Shaping a nanobody against electron transfer flavoprotein regulatory factor 1

The target is electron transfer flavoprotein regulatory factor 1: MKMANSLRGEVLKLYKNLLYLGRDYPKGADYFKKRLKNIFLKNKDVKNPEKIKELIAQGEFVMKELEALYFLRKYRAMKQRYYSDTNKTN

The starting nanobody, numbered sequentially along its chain: QVQLQESGGGLVQPGGSLTLSCAASGYTSRITMYGWFRQAPGKENEGVAAITVDGGATTYADSVKGRFTISRDNAKDTVYLRMNSLKPEDTAIYYCASAESRRPGRIDYVYWGQGTQVTVSS

In silico complex, binder last:
Amino acid sequence: MKMANSLRGEVLKLYKNLLYLGRDYPKGADYFKKRLKNIFLKNKDVKNPEKIKELIAQGEFVMKELEALYFLRKYRAMKQRYYSDTNKTN
Amino acid sequence: QVQLQESGGGLVQPGGSLTLSCAASGYTSRITMYGWFRQAPGKENEGVAAITVDGGATTYADSVKGRFTISRDNAKDTVYLRMNSLKPEDTAIYYCASAESRRPGRIDYVYWGQGTQVTVSS
């Protein structure tokens, strides 16, 4: 019971963070959000704490992959800015 | 402050291989990601590969997937780019970069190396 409540908080934090990072996903925020929702719904009835911990770790790894992807995509524009006075990479 | 030193560039024939190294020094404990970027003559800077410090998650540009591998020695603050099956279009100055991120989705600082030349030519 106590471990399940703690894991619930971690799952909710993970979901919020993934939604936030998915806003900049190359195929679009709606695409990412729809897939994320389906994955969480698919796993909503998982009760085993060790399986839940595995799912949380997988989600955290996806977060790291997204951050690395965004680093590569964003700082292409940063380097170009040093050669140009104007940067329009919103 | 972080300082980055690239090495391992050079001249190689098409189909050949090189491994680039990037040694980080200074206040490296806050670095959360490393990346390799390249700039060919007359072209825009291109992100090539990146790796996270925590968890070792990697990503690659489509143009190098399957040929290049980024890796990191956790103990030495050193990042590598192993480049196989090199093509003339891989010719560029390769830059190591490091990033500090305090929050998901926000990069607070980026530090750049001076670059190392890779030339793929017969």

All structures are computer models, and all binding effects are predicted from them rather than measured.

The first mutant is Tyr34→Asn + Gly56→Glu + Pro104→Gly. The binder's Tyr34 and Gly56 graze the target's Phe71 and Phe61 respectively, while Pro104, in CDR3, rests against target Leu21. Predicted affinity is lower, so the starting design remains the incumbent, the best so far. No reliable binding pose emerges. Losing the proline ring may cost both contact and loop rigidity, but the swaps cannot be judged separately.

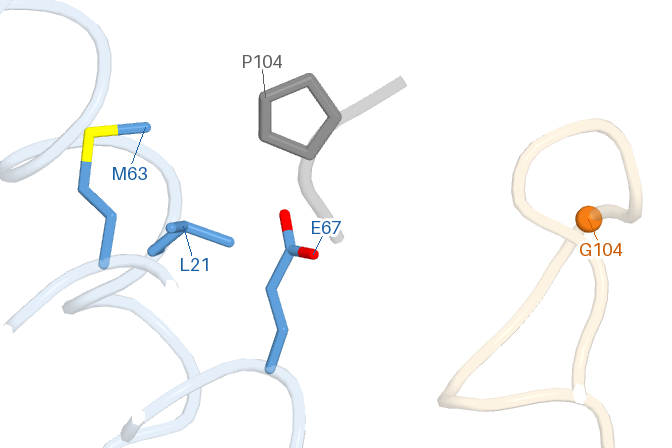
Pro104→Gly overlaid on the earlier pose near Leu21, Met63 and Glu67, with the old side chain gray, the new one orange and target residues blue. Only one of the repeated predictions is pictured each time, with dashes for its possible hydrogen bonds; the text goes by what most predictions agree on, which may be fewer bonds.

Next comes Thr59→Asn + Pro104→Ile. Thr59, in CDR2, lies against the target's Ala68, Leu69 and Leu72, and Pro104 meets Leu21. The pair is expected to help, and both swaps enter the incumbent. Asn59 gives up Leu72 but hydrogen-bonds to the backbone of target Glu65, while Ile104 reaches beyond Leu21 to Asn17 and Tyr20. The amide's reach and the broader hydrophobic contact could each contribute.

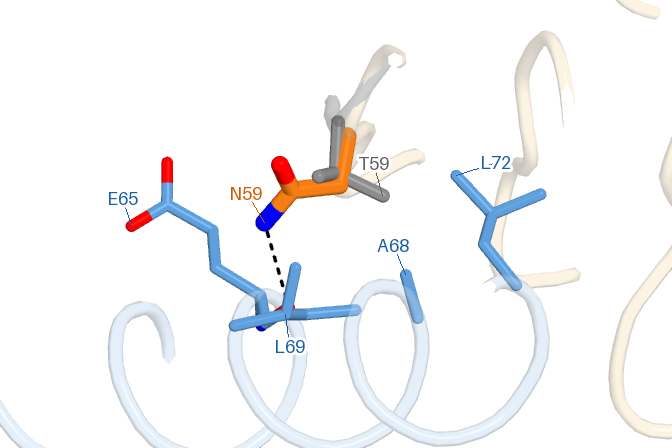
Thr59→Asn beside target Glu65, Ala68, Leu69 and Leu72.

Asp54→Trp + Ser98→Ala alters a CDR2 aspartate that forms a salt bridge with target Lys64, and a CDR3 serine that brushes Phe71. Predicted affinity falls sharply. The model cannot place this mutant with confidence. Tryptophan is bulky and has no charge to pair with lysine, making it the likelier culprit, though it is not tested alone.

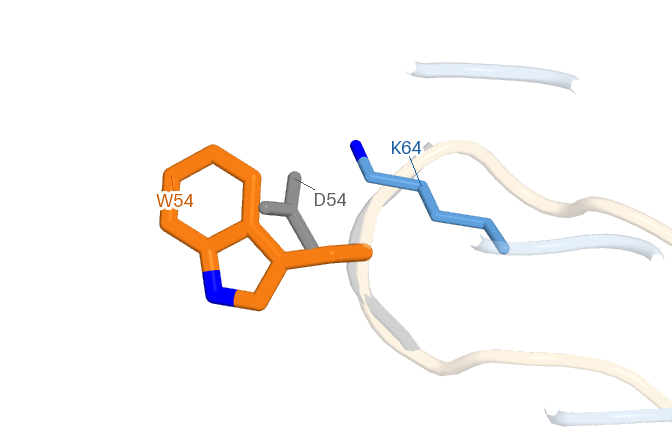
Asp54→Trp overlaid on the earlier pose beside target Lys64.

In Asn59→Thr + Ile104→Pro + Tyr109→Arg, the swaps replace the asparagine bonded to Glu65, the isoleucine on the Leu21 patch, and a CDR3 tyrosine that skims target Tyr83 and Ser84. The combination is expected to hurt. Thr59 regains Leu72 without the hydrogen bond, Pro104 reaches only Leu21, and Arg109 grazes Thr89. A backbone hydrogen bond between binder Asn45 and target Arg76 also disappears. Undoing the earlier gain probably explains the decline.

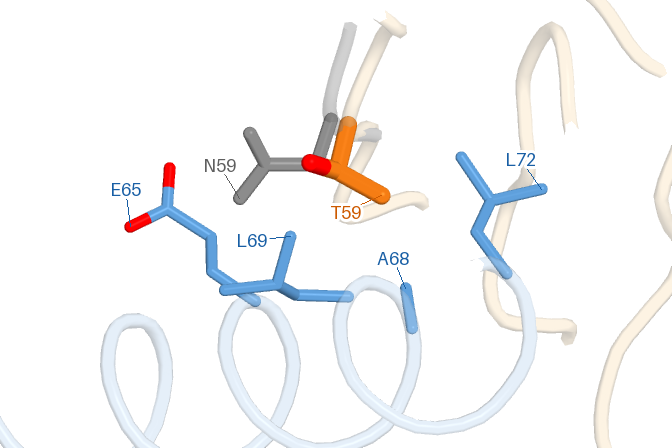
Asn59→Thr among target Glu65, Ala68, Leu69 and Leu72.

Gly55→Ser adds a side chain where CDR2 only brushes the target's Phe61 and Lys64. Predicted affinity is essentially unchanged, and the incumbent stays. Serine settles against both residues, while the bond from binder Asn45 to Arg76 is again lost. Such a small, polar group may bury too little surface to give a net gain.

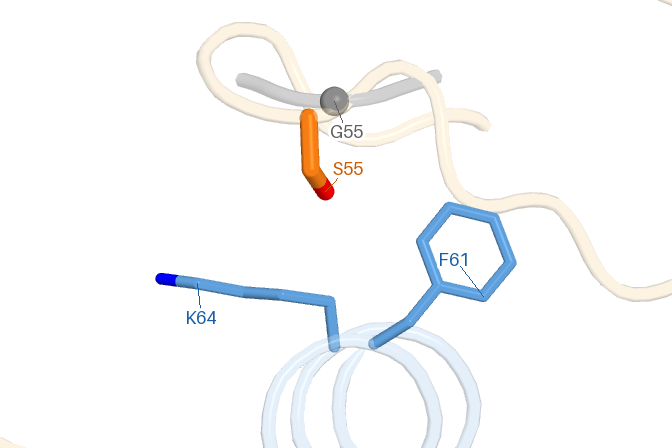
Gly55→Ser next to target Phe61 and Lys64.

Gly55→Leu changes the same glycine, with its faint contact to Phe61 and Lys64. Predicted affinity is higher, and Leu55 is carried forward. It fits against both residues and extends to target Glu60. Leucine plausibly covers the aromatic ring and the carbon stems of the charged side chains better than serine does, a reminder that charged residues offer nonpolar surface too.

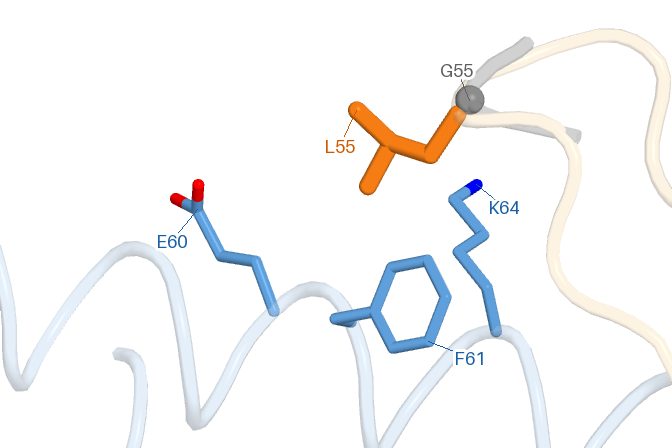
Gly55→Leu with target Glu60, Phe61 and Lys64.

Leu55→Gly + Asn59→Thr changes the leucine lying across Glu60, Phe61 and Lys64 along with the asparagine bonded to Glu65. This is expected to hurt badly. Gly55 hardly meets the target, Thr59 trades the hydrogen bond for contact with Leu72, and the nanobody shifts position. These CDR2 sites may together help hold it in place, and Ile104, still present, does not make up for their loss.

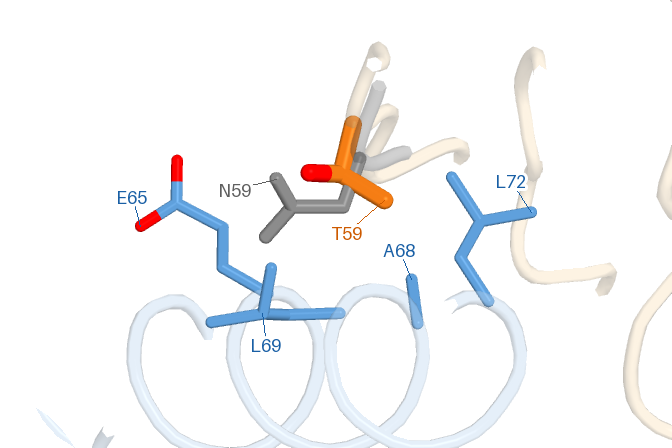
Asn59→Thr against target Glu65, Ala68, Leu69 and Leu72.

The next mutant is Tyr34→Arg + Gly35→Lys + Arg106→Phe. The binder's Tyr34 and Gly35 sit in CDR1 at the fringe of target Phe71, and Arg106, in CDR3, has no lasting contact. Predicted affinity is far lower, with no dependable pose. Long, charged side chains may fit poorly so close to the nanobody's core and to Phe71, although the CDR3 swap could share the blame.

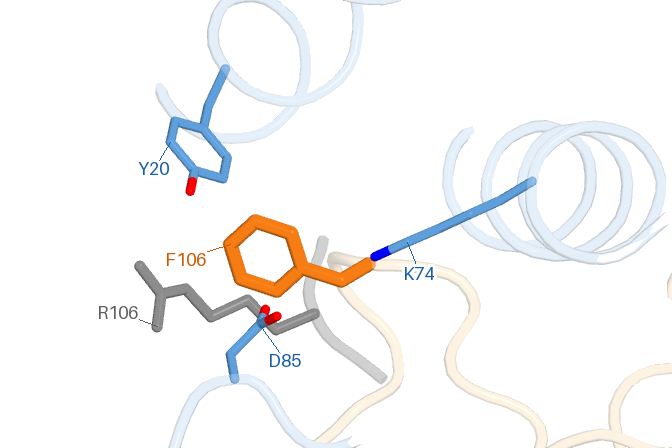
Arg106→Phe overlaid on the earlier pose near target Tyr20, Lys74 and Asp85.

Ala99→Gly + Ile107→Pro replaces CDR3 residues that both press on target Phe71. A large drop in affinity is predicted, and the binding arrangement becomes uncertain. Glycine removes a methyl group and loosens the backbone, while proline constrains it and removes a hydrogen-bond donor. Either could disturb how the loop wraps the aromatic ring.

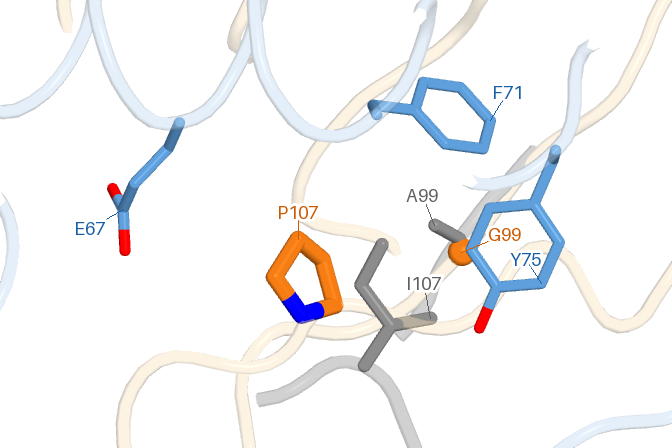
Ile107→Pro and Ala99→Gly overlaid on the earlier pose near target Glu67, Phe71 and Tyr75.

With Leu55→Ala + Asp108→Asn, one swap falls on the leucine covering Glu60, Phe61 and Lys64, the other on a CDR3 aspartate with no stable target contact. Predicted affinity is lower. Ala55 keeps Phe61 and Lys64 but misses Glu60, binder Asp54 loses its close packing with Lys64, and Asn108 stays out of contact. The result fits a preference for a larger hydrophobic residue at 55, though the lost charge at 108 may also matter.

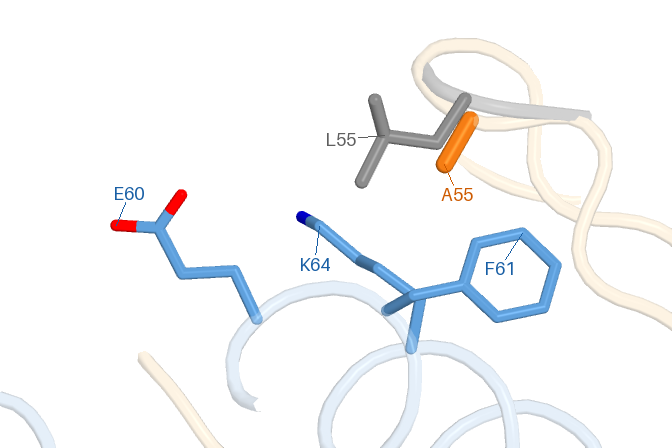
Leu55→Ala near target Glu60, Phe61 and Lys64.

Thr52→Asp puts a negative charge on a CDR2 residue that leans against target Lys64. This single swap is expected to hurt greatly, and the model finds no convincing pose. A nearby lysine does not guarantee a useful salt bridge. Binder Asp54 already pairs with it and target Glu67 is close, so another carboxylate may be repelled, or be costly to strip of water.

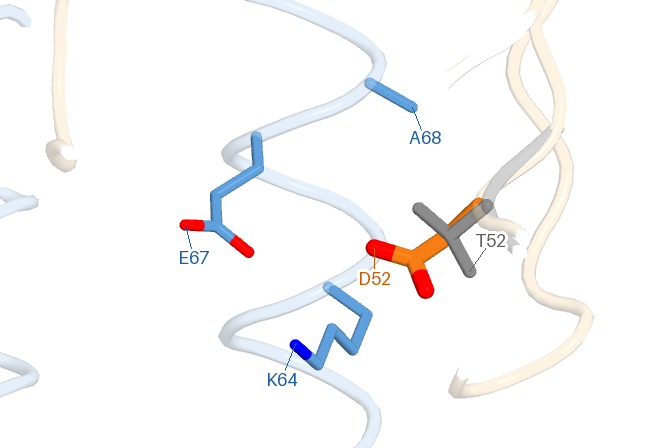
Thr52→Asp overlaid on the earlier pose near target Lys64, Glu67 and Ala68.

Ser29→Gly + Tyr34→Phe + Tyr109→Arg involves the edges of the interface. In the incumbent, Ser29 in CDR1 and Tyr109 have no persistent target contact, and Tyr34 just grazes Phe71. Predicted affinity rises, and all three swaps are kept. Gly29 and Arg109 remain out of steady contact and Phe34 still only grazes Phe71, so the contacts do not explain the gain. Arg109 also appeared in a mutant that fared worse, which shows how little a combination reveals about any one member.

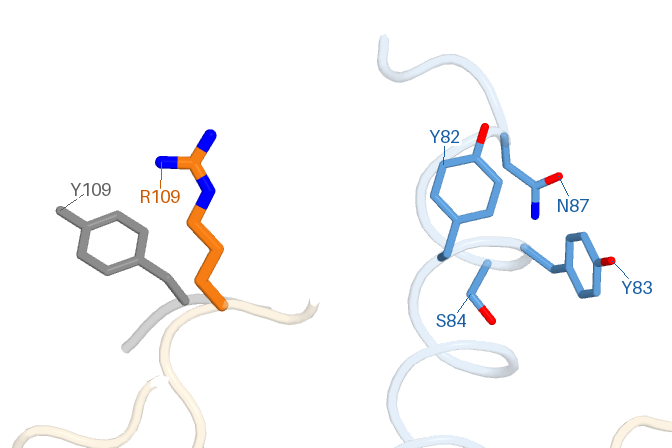
Tyr109→Arg with target Tyr82, Tyr83, Ser84 and Asn87.

Then comes Ala57→Gly + Thr58→Tyr + Gly105→Tyr. In CDR2, Ala57 nestles against the target's Phe61, Lys64 and Glu65, and Thr58 skims Glu65 and Ala68. In CDR3, Gly105 lightly touches Leu21, Glu67 and Lys74. Predicted affinity is much lower. Tyr58 reaches Phe61 and Tyr105 reaches Leu21, but Gly57 keeps only glancing contacts, and binder Ile104 loses Asn17 and Tyr20. The new rings seem not to repay the loss of snug existing contacts.

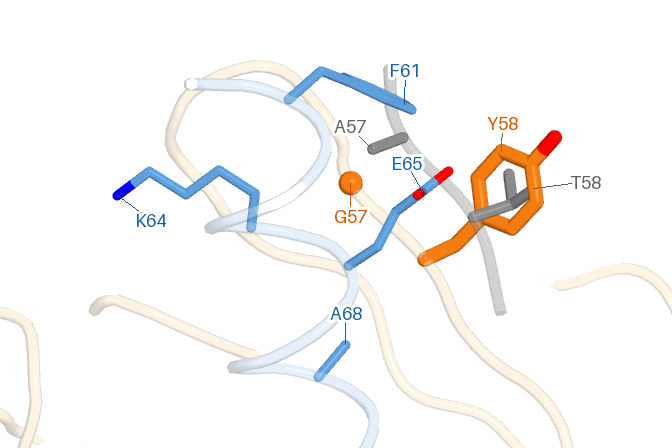
Ala57→Gly and Thr58→Tyr near target Phe61, Lys64, Glu65 and Ala68.

Asn59→Phe + Ala97→Tyr places aromatic rings at the asparagine that bonds to Glu65 and touches Ala68 and Leu69, and at a CDR3 alanine on the margin of Phe71. The pair is expected to hurt severely, and no trustworthy pose is found. Phenylalanine cannot make the side-chain hydrogen bond, and either ring may be too large for its site.

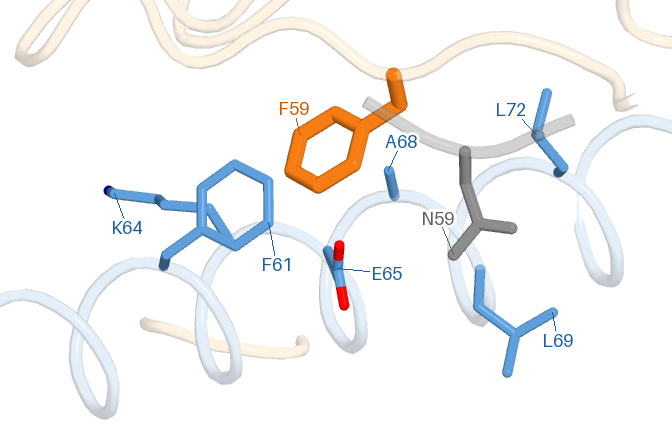
Asn59→Phe overlaid on the earlier pose near target Phe61, Lys64, Glu65, Ala68, Leu69 and Leu72.

Ala50→Pro acts at the start of CDR2, where alanine fits against the target's Ala68 and Leu72. Predicted affinity drops steeply, and the model no longer settles on a pose. Proline probably distorts the strand here or crowds a tight contact with the target helix.

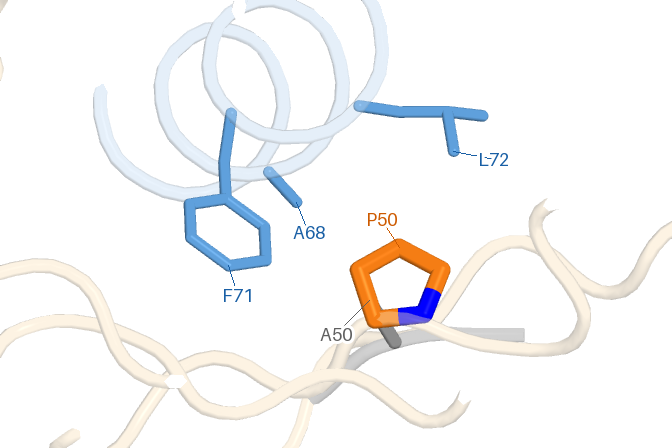
Ala50→Pro overlaid on the earlier pose beside target Ala68, Phe71 and Leu72.

Ile107→Met exchanges a branched CDR3 side chain resting on target Phe71 for a longer, more flexible one. No real change in affinity is predicted, so Ile107 stays. Met107 keeps Phe71 and adds contact with Tyr75, including a hydrogen bond involving backbone. Binder Met33 also gains Ala68, and Ile104 gains Met63. The cost of ordering a flexible side chain may offset these additions.

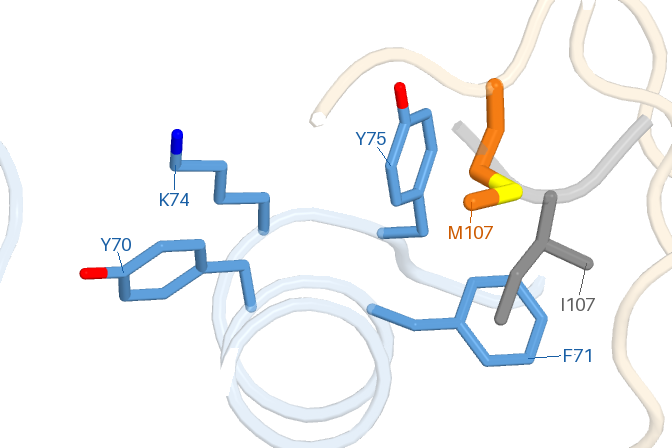
Ile107→Met with target Tyr70, Phe71, Lys74 and Tyr75.

The best design overall carries Ser29→Gly + Tyr34→Phe + Gly55→Leu + Thr59→Asn + Pro104→Ile + Tyr109→Arg. Its predicted affinity is far higher than that of the start, and its interface is modelled with moderate confidence.

Its sequence is: QVQLQESGGGLVQPGGSLTLSCAASGYTGRITMFGWFRQAPGKENEGVAAITVDLGATNYADSVKGRFTISRDNAKDTVYLRMNSLKPEDTAIYYCASAESRRIGRIDRVYWGQGTQVTVSS

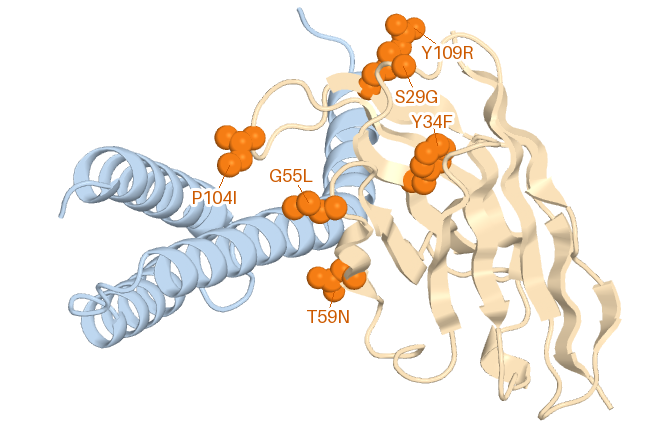
The final complex, with the target pale blue, the binder pale orange and side chains that differ from the start as orange spheres.

The predictions favor a binder that covers the target's helical face with nonpolar side chains and a few well-placed polar ones. Target Phe71 is the hub, surrounded by binder Met33, Phe37, Ala99, Ile107 and Val110, with methionine tolerated at 107. The framework's Phe37 also meets Leu72 and Tyr75, and Trp112 meets Tyr75. Toward Asn17, Tyr20 and Leu21, the favored design offers a branched hydrophobic residue, Ile104.

In CDR2, the predictions favor small side chains at Ala50 and Ala57, neutral Thr52 and acidic Asp54 at target Lys64, a hydrophobic Leu55 across Glu60, Phe61 and Lys64, and the amide of Asn59 at the Glu65 backbone. They most clearly disfavor proline at 50 and aspartate at 52. On the weaker evidence of combined swaps, they also argue against shrinking 55, 57 or 99, putting proline at 107, placing long charged residues at 34 and 35, and adding bulky rings at 54, 58, 59, 97 or 105.